The binder covers a mostly helical patch near the N-terminus of a BrnT family toxin from Pseudomonadota, where exposed nonpolar side chains lie between an arginine and several acidic residues. All structures and outcomes described here are computed, and none has been measured.

Target sequence: MKITFDPAKNARNILERDLPFDLVANLDWDTAIAREDRRRDYGERRMQVLGLIGVRLHVAVVTYRDDAVHVISLRKANWKEVRWYDTARG

Starting 65-residue minibinder: NEYAYALEIAAKAFVAAKRAGKISPKKAKRLSKKFEKQIDELEKGEYSKGSDGFEVFISFLQELQ

A model of the two together, with the target as the first chain:
């Protein structure tokens, strides 16, 4: 899986959250749930992907490009998102 | 991009040192502000007009000692 990202956003996410964006390559895509991110008009279709990295659920905001997943943000899921994820999976 | 790579490596080292308790809270706050400035320069594309990724990396490493 090819991962791309804005280097400045990646550095900021490392500084603030200790989460390099290349961790998205380790996300369990088989059990991930994706939904459209409609919080703002981004001028492009952005997706929220809720998926496990290791034992912890994360939320990655991504957009799809020709040959890569472009990572816009990455953080740990909060308790409401974990509950939603568990319910959505059944 | 050598500047982006150097900044990524330095940020990882800083977070690791902070987690390990090897830098004071006061120094951690100052270095965080310095990182924010360098990240802003990367985002604006100003890093390529004279910045040396190696010098940026060395500067941050010296602060962590």
């Amino acid at each position: 899986m090819k991962i791309t990202f804005d280097p400045a956003k990646n550095a900021r996410n490392i500084l603030e959250r200790d989460l390099p964006f290349d961790l998205v390559a380790n996300l369990d895509w088989d059990t991930a749930i994706a939904r459209e991110d409609r919080r703002r008009d981004y001028g492009e279709r952005r997706m929220q992907v809720l998926g496990l990295i290791g034992v912890r659920l994360h939320v990655a905001v991504v957009t799809y490009r020709d040959d890569a997943v472009h990572v816009i943000s990455l953080r740990k899921a909060n308790w409401k998102e974990v509950r939603w994820y568990d319910t959505a999976r059944g | 991009n050598e500047y982006a790579y150097a900044l990524e490596i330095a940020a990882k080292a800083f977070v690791a040192a902070k987690r390990a308790g090897k830098i004071s809270p006061k120094k951690a706050k100052r270095l965080s502000k310095k990182f924010e400035k360098q990240i802003d320069e990367l985002e604006k594309g100003e890093y390529s007009k004279g910045s040396d990724g190696f010098e940026v990396f060395i500067s941050f490493l010296q602060e962590l000692q």

On binder helix 1, A4 and L7 rest on target P7 and A11, while E8, A11, K12, F14 and V15 gather around target I14 and L15. Binder R19 pairs with target D18. On helix 2, F35, I39 and L42 add nonpolar packing, and D40 and E43 form salt bridges with target R12. Each design mutates the binder and is compared with the reference, the best design so far, which changes only when a design outranks it.

The design with K12I and E36N ranks far worse. Binder K12 packs against target I14 and P20, and E36 grazes target L15. The variant has no reliable pose, so its contacts cannot show which mutation is responsible.

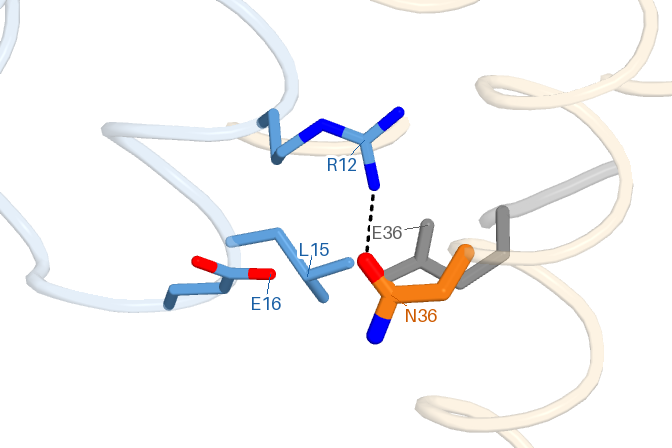
E36N beside target R12, L15 and E16, with the old side chain in gray, the new one in orange and target residues in blue. These views use one predicted model apiece and draw its polar contacts as dashes; only those that persist from model to model count as bonds in the text.

A4S with E36R is predicted to diminish binding, and the pose is again uncertain. Serine puts a hydroxyl where binder A4 meets the nonpolar ring of target P7, and arginine brings positive charge near target R12. Either could be unfavorable.

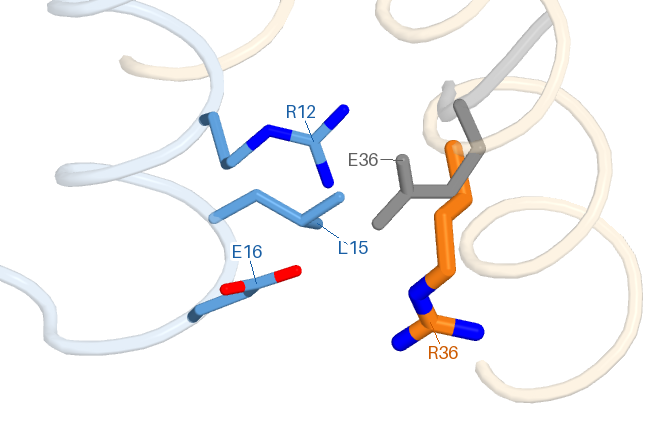
E36R with target R12, L15 and E16.

D40S alone is expected to give a much weaker binder. Serine cannot replace the salt bridge from binder D40 to target R12, and the complex is no longer placed with confidence. This suggests that the charge pair helps anchor helix 2.

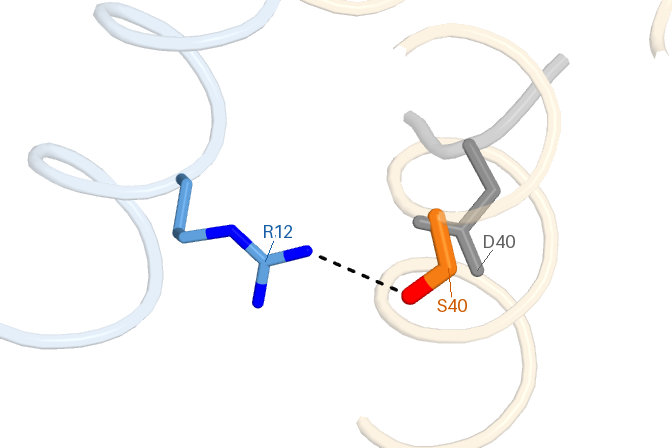
D40S and target R12.

Together, L7I and K12V rank far worse. Binder L7 contacts target A11, and K12 reaches across target I14 and P20. Both replacements branch close to the backbone, which may suit the helix and its packing less well, but no dependable pose is available to check this.

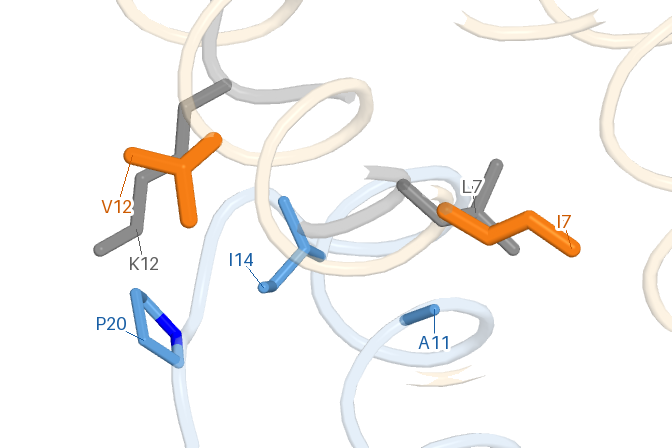
K12V and L7I with target A11, I14 and P20.

E8I with V15Q is predicted to boost binding, and this design becomes the reference. Binder E8 lies on target I14, close to the like charge of target D22; isoleucine removes that repulsion and packs on target P7, N10 and A11 instead. Binder Q15 keeps valine's contacts with target I14 and D18 and trades packing on L15 for hydrogen bonds to the backbone of I14 and L15. Binder Y5 also gains contact with target P7, while binder L7 loses its packing on target A11 and L42 its packing on P7. Both mutations make chemical sense, and neither can be credited alone.

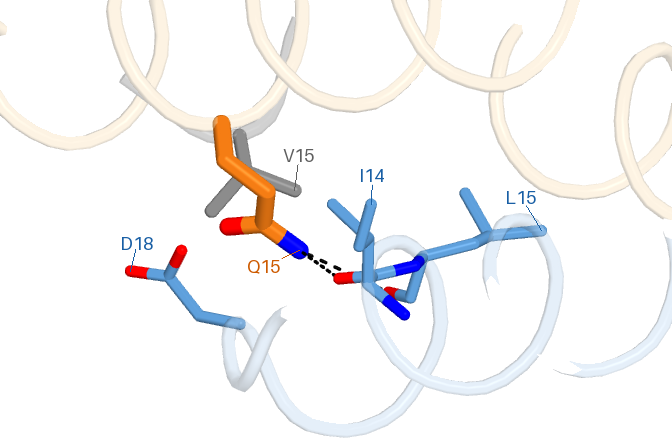
V15Q with target I14, L15 and D18.

The design carrying Y5R and L42M ranks far worse. Methionine touches target A8 as leucine does, but arginine fails to keep the tyrosine's contact with target P7, and binder I8 loses target N10. The contact changes point toward position 5, although they do not clear L42M.

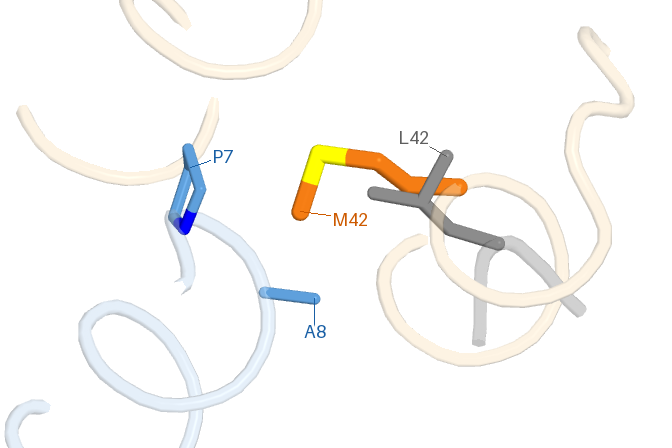
L42M with target P7 and A8.

A large drop in binding is predicted for L7D with S32L. In the reference, binder L7 and S32 only brush target A11 and L15, respectively, and the variant's pose is unresolved. Those marginal contacts do not explain the loss, though aspartate is generally a poor fit for a helix or a nonpolar environment.

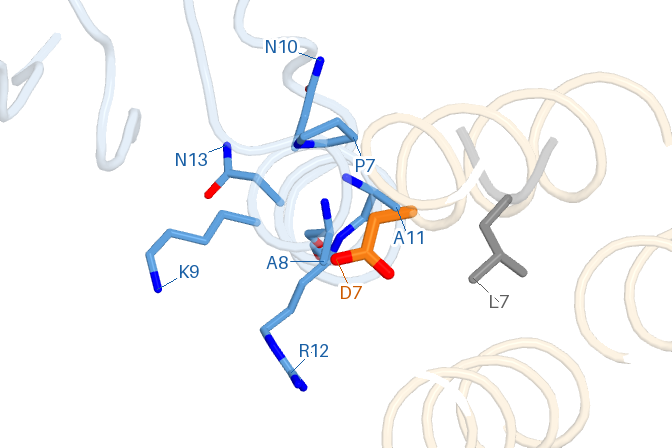
L7D, laid onto the reference pose, with target residues P7 through N13.

F14Y with R19Q is expected to be a far weaker binder. The first mutation adds a hydroxyl to the ring that packs on target L15, and the second removes the charge that pairs with target D18. With no trustworthy pose, their effects cannot be separated.

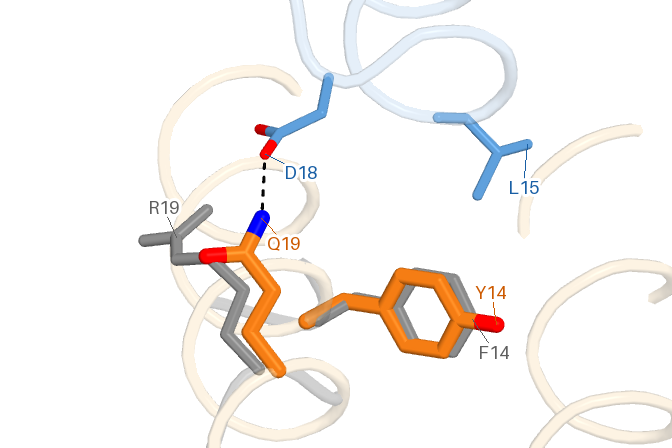
F14Y and R19Q with target L15 and D18.

S32A leaves the ranking about the same and is not retained. Alanine, like serine, makes only glancing contact with target L15, so the hydroxyl appears dispensable.

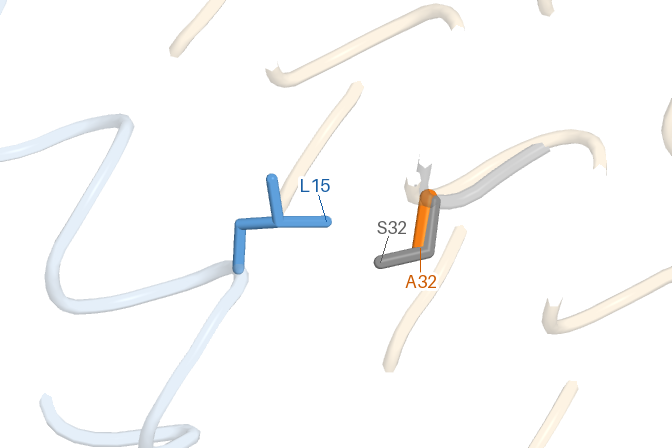
S32A and target L15.

On its own, Y5K ranks far worse. As with arginine, binder position 5 loses target P7, and binder I8 loses target N10. The repeated pattern suggests that a flexible, positively charged chain cannot stand in for an aromatic ring lying against proline.

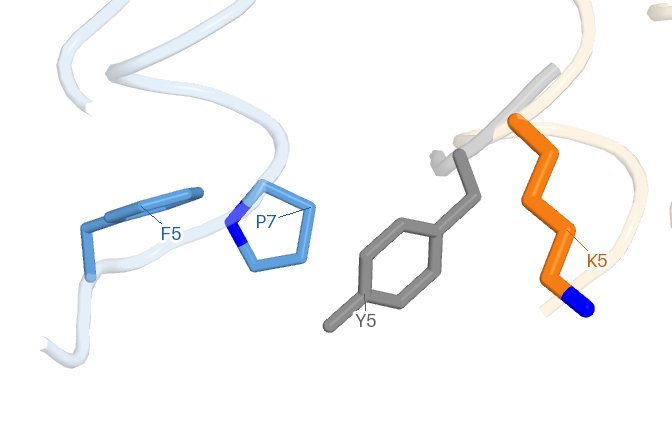
Y5K with target F5 and P7.

F35L is expected to make a stronger binder and is carried into the reference. Leucine still packs on target L15, and binder A11 and I39 now reach that residue too. The smaller side chain probably lets its neighbors close in around the target leucine.

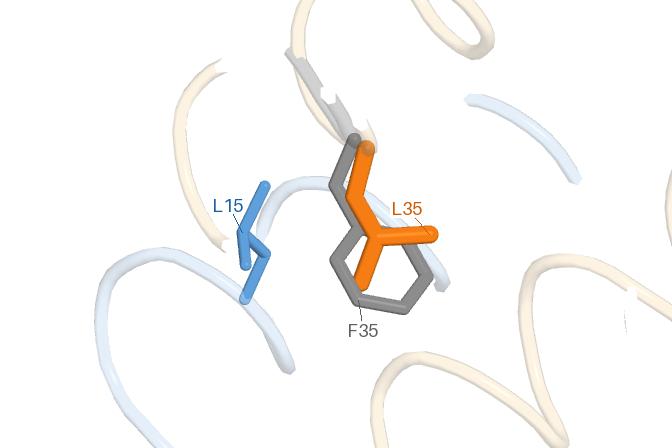
F35L and target L15.

K12E with E36D has little effect on predicted binding, and the reference stands. Binder E12 keeps target I14 but loses P20. Binder D36 gains a salt bridge with target R12 while staying near the like charge of target E16. The gain and loss may cancel, or both may be minor.

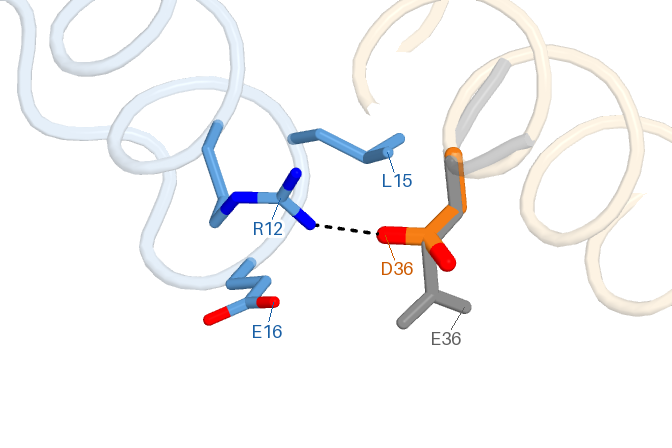
E36D with target R12, L15 and E16.

The combination of F14L and E43W ranks far worse. Leucine shrinks the binder side chain against target L15. Tryptophan replaces a glutamate that both packs on target A8 and pairs with target R12, adding bulk and removing charge. The resulting pose is too uncertain to apportion the loss.

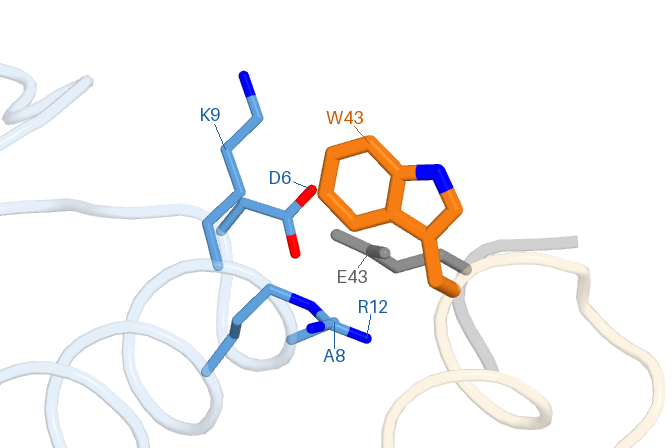
E43W with target D6, A8, K9 and R12.

R19F with I39T is predicted to diminish binding sharply, and no convincing pose emerges. Phenylalanine cannot form the salt bridge to target D18. Threonine is smaller and more polar than binder I39, which spans target A8, A11, R12 and L15. Either change could account for the result.

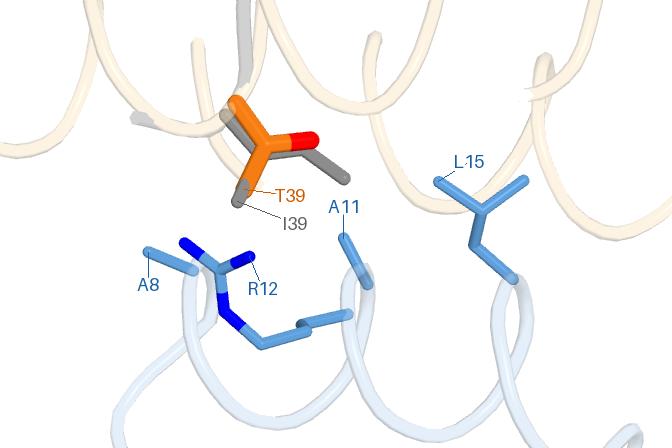
I39T, laid onto the reference pose, with target A8, A11, R12 and L15.

The design with Q38L and F54E ranks better and becomes the reference. Neither binder position, on helix 2 and helix 3 respectively, holds a steady contact with the target before or after. Elsewhere, binder Y5 gains target F5, and binder A11 loses target L15. The contacts do not readily explain the improvement, which may arise indirectly from how the binder's helices sit together.

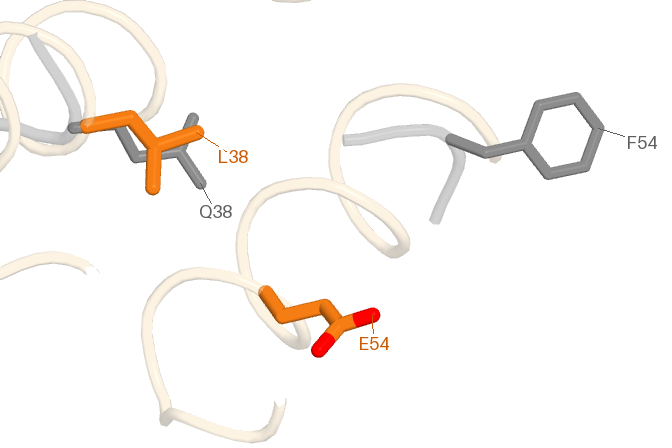
Q38L and F54E, with no target residue close enough to be drawn.

F14G with I39S is expected to yield a much weaker binder. Glycine scarcely reaches target L15, and serine touches only target A8, where isoleucine covers A11, R12 and L15. The pose shifts: binder A4 and Y5 lose their contacts with the target, while binder L7 settles on target P7 and A11 and binder A11 meets target A11. Removing both large nonpolar side chains probably strips away the packing that holds the binder in register.

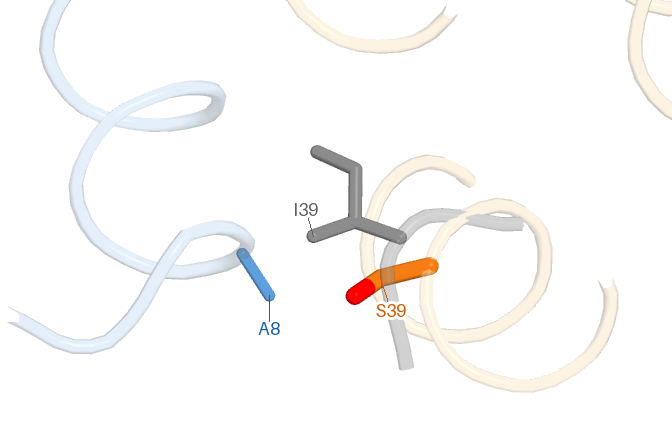
I39S and target A8, with the old binder laid onto the new pose.

I8V with S32T ranks worse and is not kept. Valine retains target A11 but loses P7 and N10, and binder Y5 loses target F5. Binder T32 and E36 now pack on target L15, which evidently does not compensate. The shorter reach of valine is a plausible cause, although it is not tested alone.

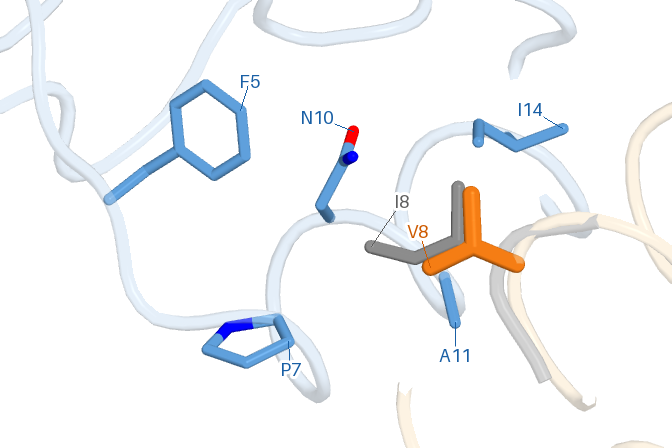
I8V with target F5, P7, N10, A11 and I14.

The best design overall carries E8I, V15Q, F35L, Q38L and F54E. It ranks far better than the start, and its interface is predicted with confidence.

Final sequence: NEYAYALIIAAKAFQAAKRAGKISPKKAKRLSKKLEKLIDELEKGEYSKGSDGEEVFISFLQELQ

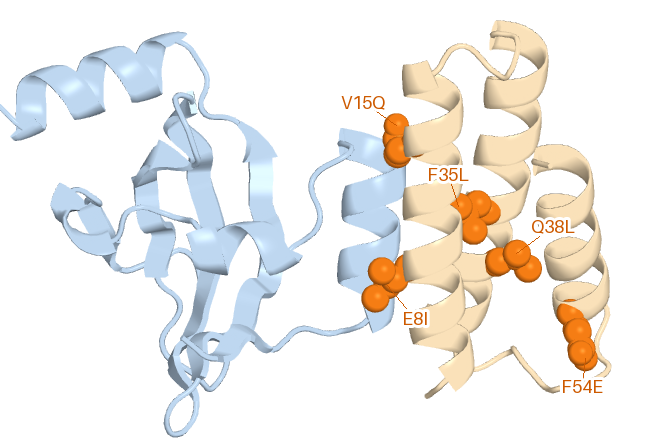
The final complex, with the target in pale blue, the binder in pale orange and the side chains that differ from the start as orange spheres.

For this target, the predictions favor close nonpolar packing bordered by complementary charges. On binder helix 1, they favor an aromatic Y5 against target F5 and P7, isoleucine at position 8 over target P7, N10 and A11, and glutamine at position 15 to hydrogen bond with the target backbone. Target L15 is best enclosed by binder F14, L35 and I39, with leucine preferred to phenylalanine at position 35. The favored charges are acidic binder residues at 40 and 43 for target R12, and R19 for target D18; binder K12 also pairs with target D22 in the final model. Away from the interface, L38 and E54 are favored as a pair.

The evidence is most direct for Y5, L35 and D40, each tested by a single mutation, while the other preferences rest on paired changes. The predictions argue against a basic residue at binder position 5 and against giving up the charge at position 40. Less directly, they disfavor an acid at position 8 near target D22, the loss of charge at 19 or 43, and smaller or more polar side chains at 14 and 39.